# Shaping a nanobody against a PilZ domain-containing protein

Our target was a PilZ domain-containing protein from Gammaproteobacteria: MDERRKYFRLKNHGEINASLDNNSIEIVEISSNGAVVVKQKTDIPKEGVLKLQIHNFIMELCYEVIRAEDNNIVLHFTKEDETNKLFLVLKRLRDERKNKT

Our starting nanobody was: QVQLVESGGGLVQAGGSLRLSCAASESLDSFLAMGWFRQAPGPEREFVATIPSYSTITYYRNSVKGRFTISRDNAKNTVYLQMNNMKPEDTAVYYCAAALGLRIIRRESYGYWGQGTQVTVSS

A model of the two together, with the target as the first chain:
Amino acid sequence: MDERRKYFRLKNHGEINASLDNNSIEIVEISSNGAVVVKQKTDIPKEGVLKLQIHNFIMELCYEVIRAEDNNIVLHFTKEDETNKLFLVLKRLRDERKNKT
Amino acid sequence: QVQLVESGGGLVQAGGSLRLSCAASESLDSFLAMGWFRQAPGPEREFVATIPSYSTITYYRNSVKGRFTISRDNAKNTVYLQMNNMKPEDTAVYYCAAALGLRIIRRESYGYWGQGTQVTVSS
């Protein structure tokens, strides 16, 4: 099976909000398997739970930090049941973006 | 087709309590959220409460916060609305709904609806 056909990345157009322990985290780009977030003044824990909000929809995602880059931190979402749900959520967001006029 | 069946409506005295149930014909994880709306005299169904899939964080209309509690039982494919300290202004037909869109406090995000159950609060 070619799993690459299920995978896509969405840039944040302002509708994707995230927080860690109630501290806002800026999402640059997200997929079902991970996210790129803006580097914070304080270090993000190497493992934790990210609260993701798209409009009124909220879900929580277990993550680990894969690497830190100059301006960004790359996260991996570690639980398959959560990533399966996130795929459906991101697909819905992509579809809603297409139907805007 | 998805079916949602409400129960638990009826007549209650002001200050009293009722618990509404909504049984879904398939897994609650098939939807982005389960919600309750109500229609009193007036043109629109108003949002009451919603619970997103895969989250314990719930949303409420301001006028019911602290009095109403939404919950779900995924094993029974059932969502509940516990309504306490009820007031005459809570009188309405209550509808269970399942969300397909991400704006889960908006009626337009809900694609499947139950038949409604009457709740009447007497003074």

The site ran from target Gln53 to Met59, through a loop at His55 and Asn56, and across a helical face spanning Lys85 to Glu96. It offered hydrophobic side chains, including Phe57, Ile58 and Leu93, alongside polar and charged ones. The nanobody approached mainly through its CDR2 and CDR3 loops. Numbering is sequential along each chain, without an antibody scheme.

Structures and outcomes alike were computed rather than measured, with each mutation's effect inferred from a predicted interface.

## Mutant 1

Changing nanobody Leu100 to Met and Leu102 to Ser was predicted to impair binding severely. Leu102 had rested against target Phe57, Arg92, Leu93 and Glu96, whereas the mutant could not be placed reliably. Small, polar serine plausibly left that patch uncovered, although Met100 may have contributed.

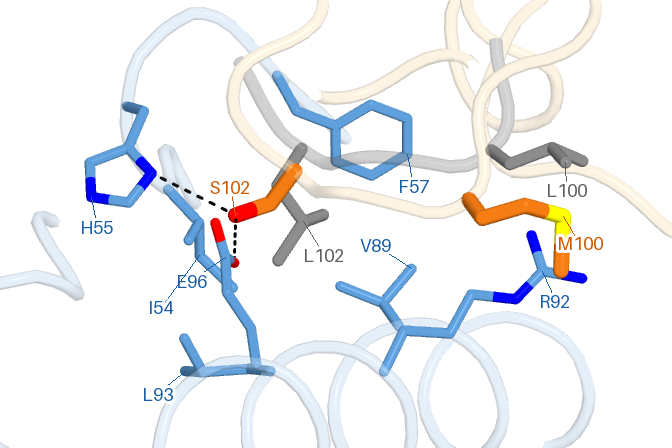
Leu102 to Ser and Leu100 to Met near target Phe57 and Arg92, with old side chains gray, new ones orange and target residues blue. Throughout, dashed lines are the polar contacts of just the one model drawn; the discussion ignores those that don't recur across predictions.

## Mutant 2

With Ile57 to Gln, Tyr59 to Met and Leu102 to Arg, the nanobody ranked far lower. No dependable pose emerged. Methionine lacks the hydroxyl with which Tyr59 had bonded to target Asn56's backbone, and the other mutations made hydrophobic contact residues polar or charged. Any could have mattered.

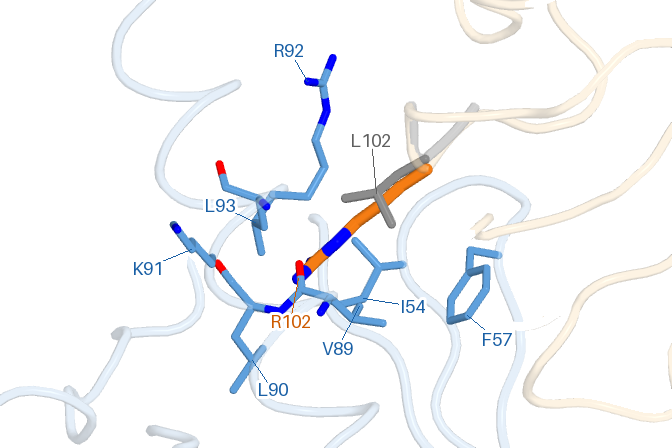
Leu102 to Arg, overlaid on the earlier pose near target Phe57 and Leu93.

## Mutant 3

Leu102 to Pro, Ile104 to Lys and Ile105 to Tyr underperformed badly in silico, leaving the pose uncertain. This stretch had gripped target Asn56 and Phe57 through both side chains and backbone. Proline restricts the backbone and lacks an amide hydrogen, making it one suspect.

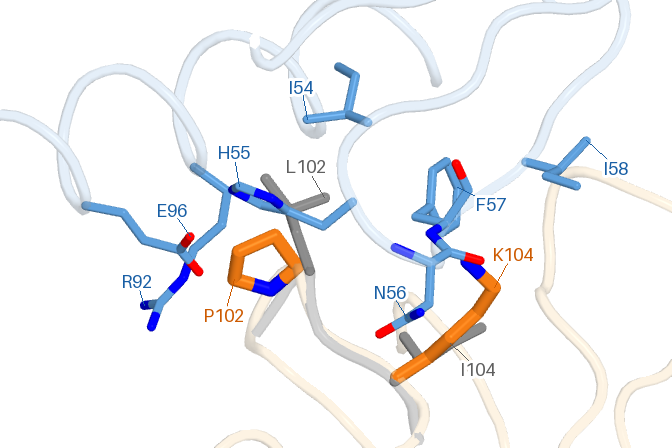
Leu102 to Pro and Ile104 to Lys, overlaid on the earlier pose near target Asn56 and Phe57.

## Mutant 4

Tyr54 to Lys with Ile104 to Tyr was predicted to diminish binding sharply. Nanobody Tyr54 had lain against target Met59 and Lys85, and Ile104 against Asn56 and Phe57. Both loops may have lost their fit, but there was no trustworthy pose to inspect.

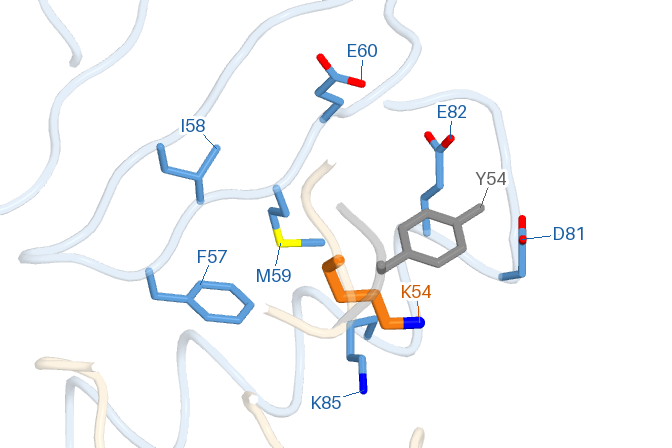
Tyr54 to Lys, superimposed on the earlier pose near target Met59 and Lys85.

## Mutant 5

Met34 to Ile and Ser55 to Thr ranked lower. Position 34 made no consistent target contact either way. Thr55, like serine, grazed target Ile58 and Met59, and now Glu60 too. Nanobody Tyr59 lost its packing against target Asn56, perhaps through a loop shift.

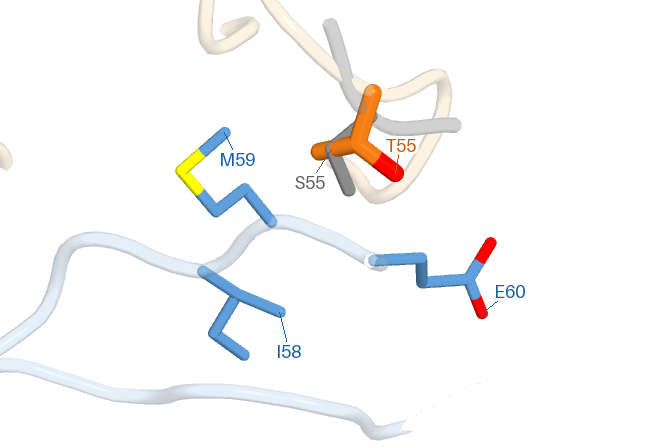
Ser55 to Thr beside target Ile58, Met59 and Glu60.

## Mutant 6

Next, Leu100 to Arg and Leu102 to Gly ranked far lower, with no settled pose. Glycine removed a hydrophobic side chain, while arginine added positive charge where the backbone had bonded to target Arg92. Either could have destabilized the interface.

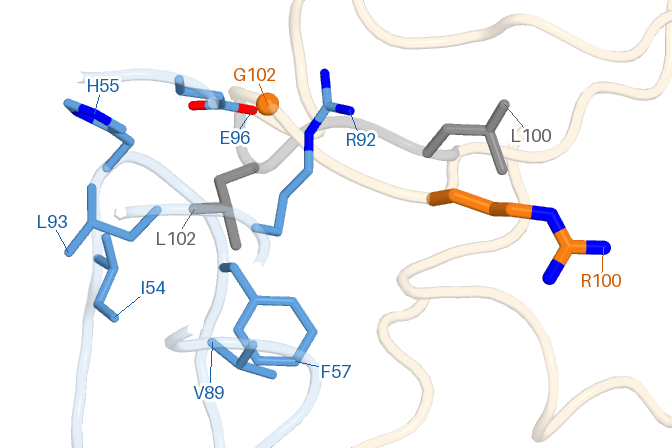
Leu102 to Gly and Leu100 to Arg, overlaid on the earlier pose near target Phe57 and Arg92.

## Mutant 7

Tyr54 to Arg and Ser55 to Ala left predicted binding essentially unchanged. Arg54 kept contact with target Met59 and Lys85 and formed a salt bridge with Asp81, while Ala55 settled against target Ile58. Target Lys85 gained hydrogen bonds, but Glu96 lost its bond to nanobody Leu102. Gains and losses may have cancelled, and the mutations were not kept.

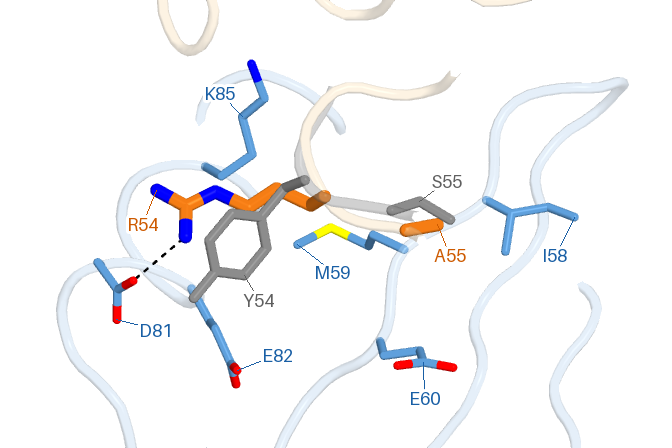
Tyr54 to Arg and Ser55 to Ala near target Ile58, Asp81 and Lys85.

## Mutant 8

Pairing Tyr54 to Lys with Gly101 to Gln was predicted to impair binding greatly. The complex had no reliable arrangement. Gly101 had only brushed target Arg92 and Glu96, but its flexibility may have mattered. Lys54 was also suspect, although arginine's tolerance there argued against charge alone.

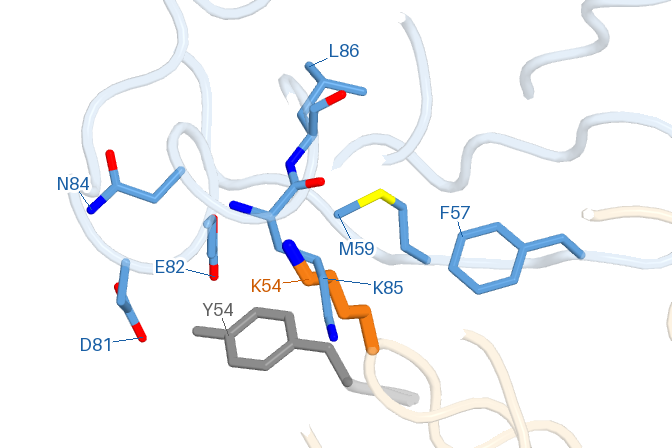
Tyr54 to Lys, overlaid on the earlier pose near target Met59, Asp81 and Lys85.

## Mutant 9

Ser53 to Ala, Ser55 to Gly and Leu100 to Asn underperformed in silico. Position 53 still lacked steady contact, Gly55 grazed target Ile58 but no longer Met59, and Asn100 kept the backbone bond to target Arg92. These small differences did not explain the decline.

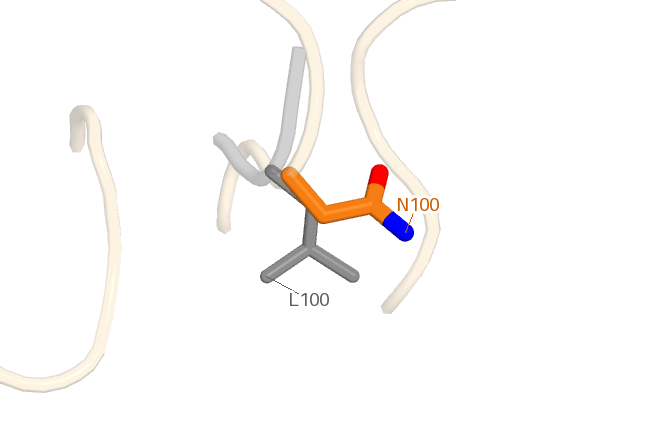
Leu100 to Asn, with no target residue close enough to draw.

## Mutant 10

Leu102 to Gln with Ile105 to Thr ranked far lower and yielded no convincing pose. Both added polarity where hydrophobic side chains had met target Phe57 and Asn56, respectively, possibly weakening the packing. The starting design remained the current lead.

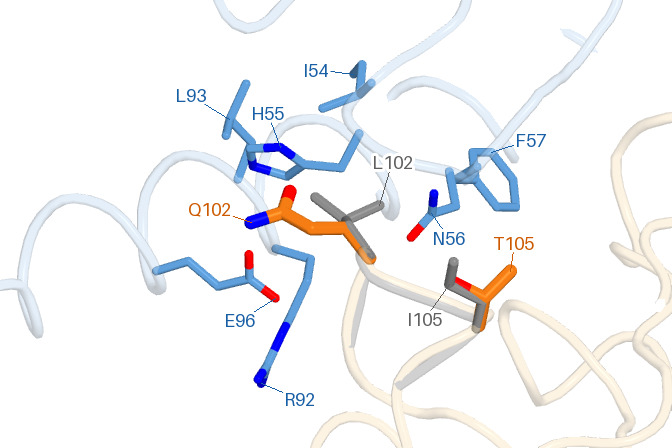
Leu102 to Gln and Ile105 to Thr, overlaid on the earlier pose near target Asn56 and Phe57.

## Mutant 11

Tyr54 to Trp and Leu102 to Phe were predicted to improve binding, and this mutant became the current lead. Trp54 kept target Lys85 and exchanged Met59 for Phe57 and Val89. Phe102 gave up target Glu96 but reached Ile54, His55 and Val89, adding a backbone bond with Asn56. Larger rings plausibly filled the space between loop and helix, though neither was tested alone.

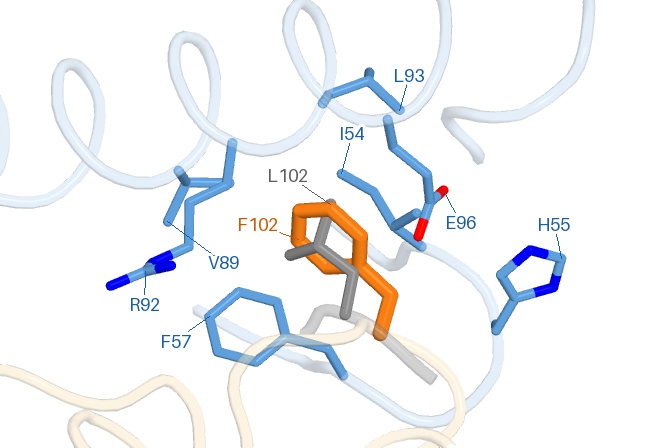
Leu102 to Phe among target Ile54, His55, Phe57 and Val89.

## Mutant 12

Adding Pro52 to Asn and Ile104 to Leu outperformed the current lead in silico, and both were kept. Asn52 traded proline's contact with target Phe57 for a hydrogen bond to Ile58's backbone. Leu104 retained target Asn56 and picked up Phe57, so the mutations may have complemented each other. Nanobody Trp54 also gained target Met59 and Leu88, while Phe102 lost its backbone bond with Phe57.

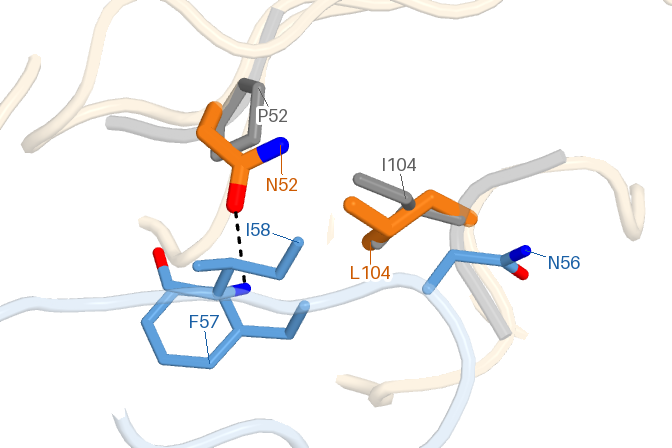
Ile104 to Leu and Pro52 to Asn beside target Asn56, Phe57 and Ile58.

## Mutant 13

Trp54 to Tyr, Ile57 to Val and Leu100 to Ile were predicted to boost binding, and all were carried forward. Each kept its target partners: Phe57, Met59, Lys85, Leu88 and Val89 for Tyr54, Ile58 for Val57, and Arg92 for Ile100. Tryptophan was thus unnecessary for that reach. A new hydrogen bond from nanobody Ser55 to target Ile58's backbone may have helped.

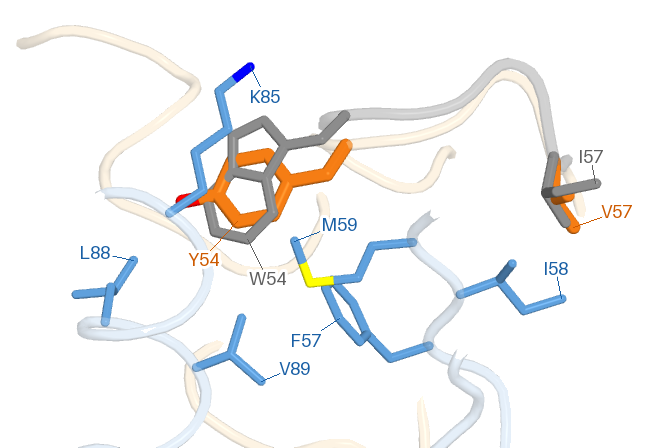
Trp54 to Tyr and Ile57 to Val near target Phe57, Ile58 and Lys85.

## Mutant 14

Ile100 to Val, Leu104 to Thr and Ile105 to Val ranked about level with the current lead, which stayed in place. Val100 still met target Arg92. Thr104 lost target Phe57 but kept its backbone bond to Asn56, while Val105 engaged Asn56 more closely, perhaps compensating.

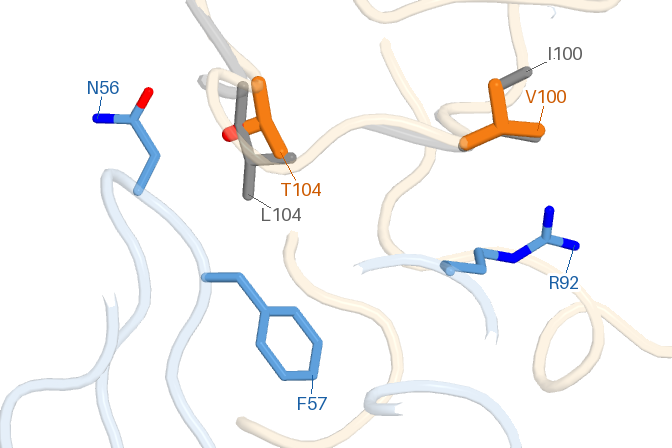
Leu104 to Thr and Ile100 to Val near target Asn56, Phe57 and Arg92.

## Mutant 15

Asn52 to His with Val57 to Ala was predicted to diminish binding. His52 preserved hydrogen bonds to the target backbone and added packing, but short Ala57 only skimmed target Ile58, and nanobody Tyr59 lost its hold on Asn56. Nanobody Arg103 also approached the like-charged target Lys100. These costs apparently outweighed the gains.

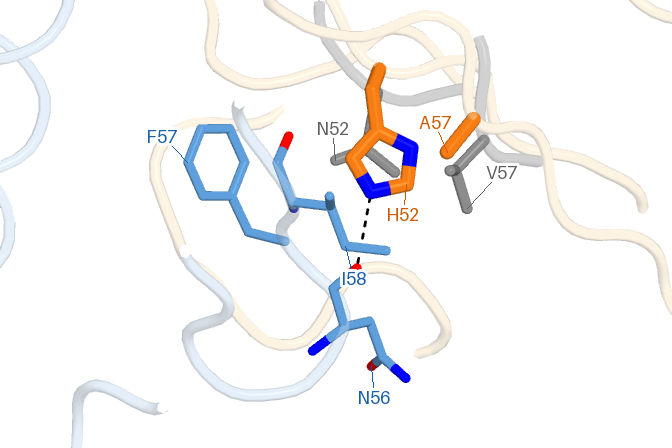
Asn52 to His and Val57 to Ala beside target Asn56, Phe57 and Ile58.

## Mutant 16

With Ser30 to Asp and Phe102 to Tyr, the design ranked lower. Asp30 kept the backbone bond to target Arg92. Tyr102 hydrogen-bonded to the backbone of target Val89 and Leu93 but lost packing against Val89 and Arg92. Burying a hydroxyl may have cost more than it returned, though Asp30 could share responsibility.

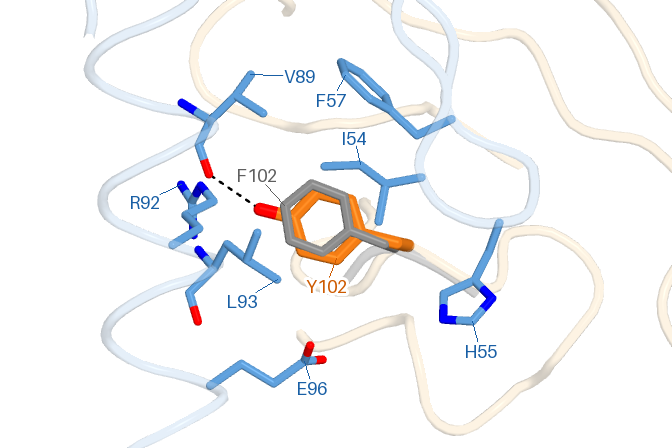
Phe102 to Tyr near target Val89, Arg92 and Leu93.

## Mutant 17

Ser55 to Asp, Phe102 to Ser and Leu104 to Asp underperformed heavily in silico, without a credible pose. Losing the ring while introducing charges beside target Ile58 and Phe57 probably suited this hydrophobic surface poorly.

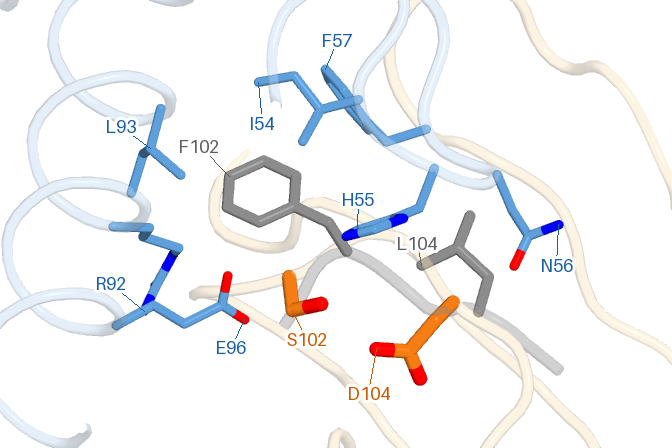
Phe102 to Ser and Leu104 to Asp, overlaid on the earlier pose near target Asn56 and Phe57.

## What the predictions favored

Mutant 13 was best overall, ranking far above the start: QVQLVESGGGLVQAGGSLRLSCAASESLDSFLAMGWFRQAPGPEREFVATINSYSTVTYYRNSVKGRFTISRDNAKNTVYLQMNNMKPEDTAVYYCAAAIGFRLIRRESYGYWGQGTQVTVSS

Its net mutations were Pro52 to Asn, Ile57 to Val, Leu100 to Ile, Leu102 to Phe and Ile104 to Leu.

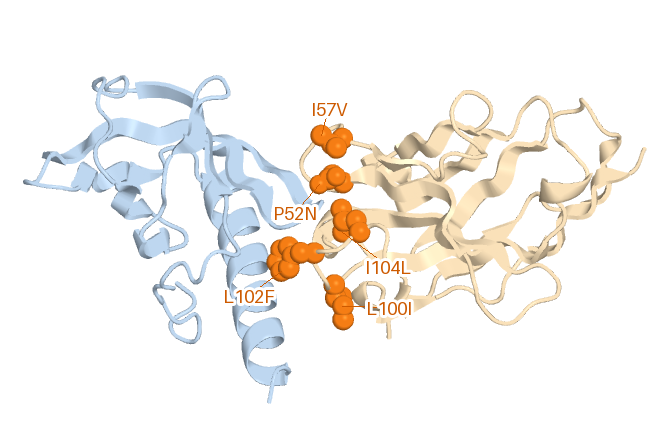
The final complex, with target pale blue, nanobody pale orange and side chains differing from the start as orange spheres.

The predictions favored aromatic residues around target Phe57: phenylalanine at nanobody position 102 and tyrosine or tryptophan at 54, both also reaching the helix. Aliphatic residues at nanobody positions 57, 100 and 104 covered target Ile58, Arg92 and Phe57, respectively, although threonine at 104 was tolerated in one combination.

They also favored hydrogen bonds along target Asn56 to Ile58, supplied by nanobody Asn52, Ser55 and Tyr59 and the backbone at 102 and 104.

The choices to avoid appeared to be polar residues, glycine or proline at 102, charge at 104, lysine at 54 and alanine at 57. Each came with other mutations, so these warnings remain inferences.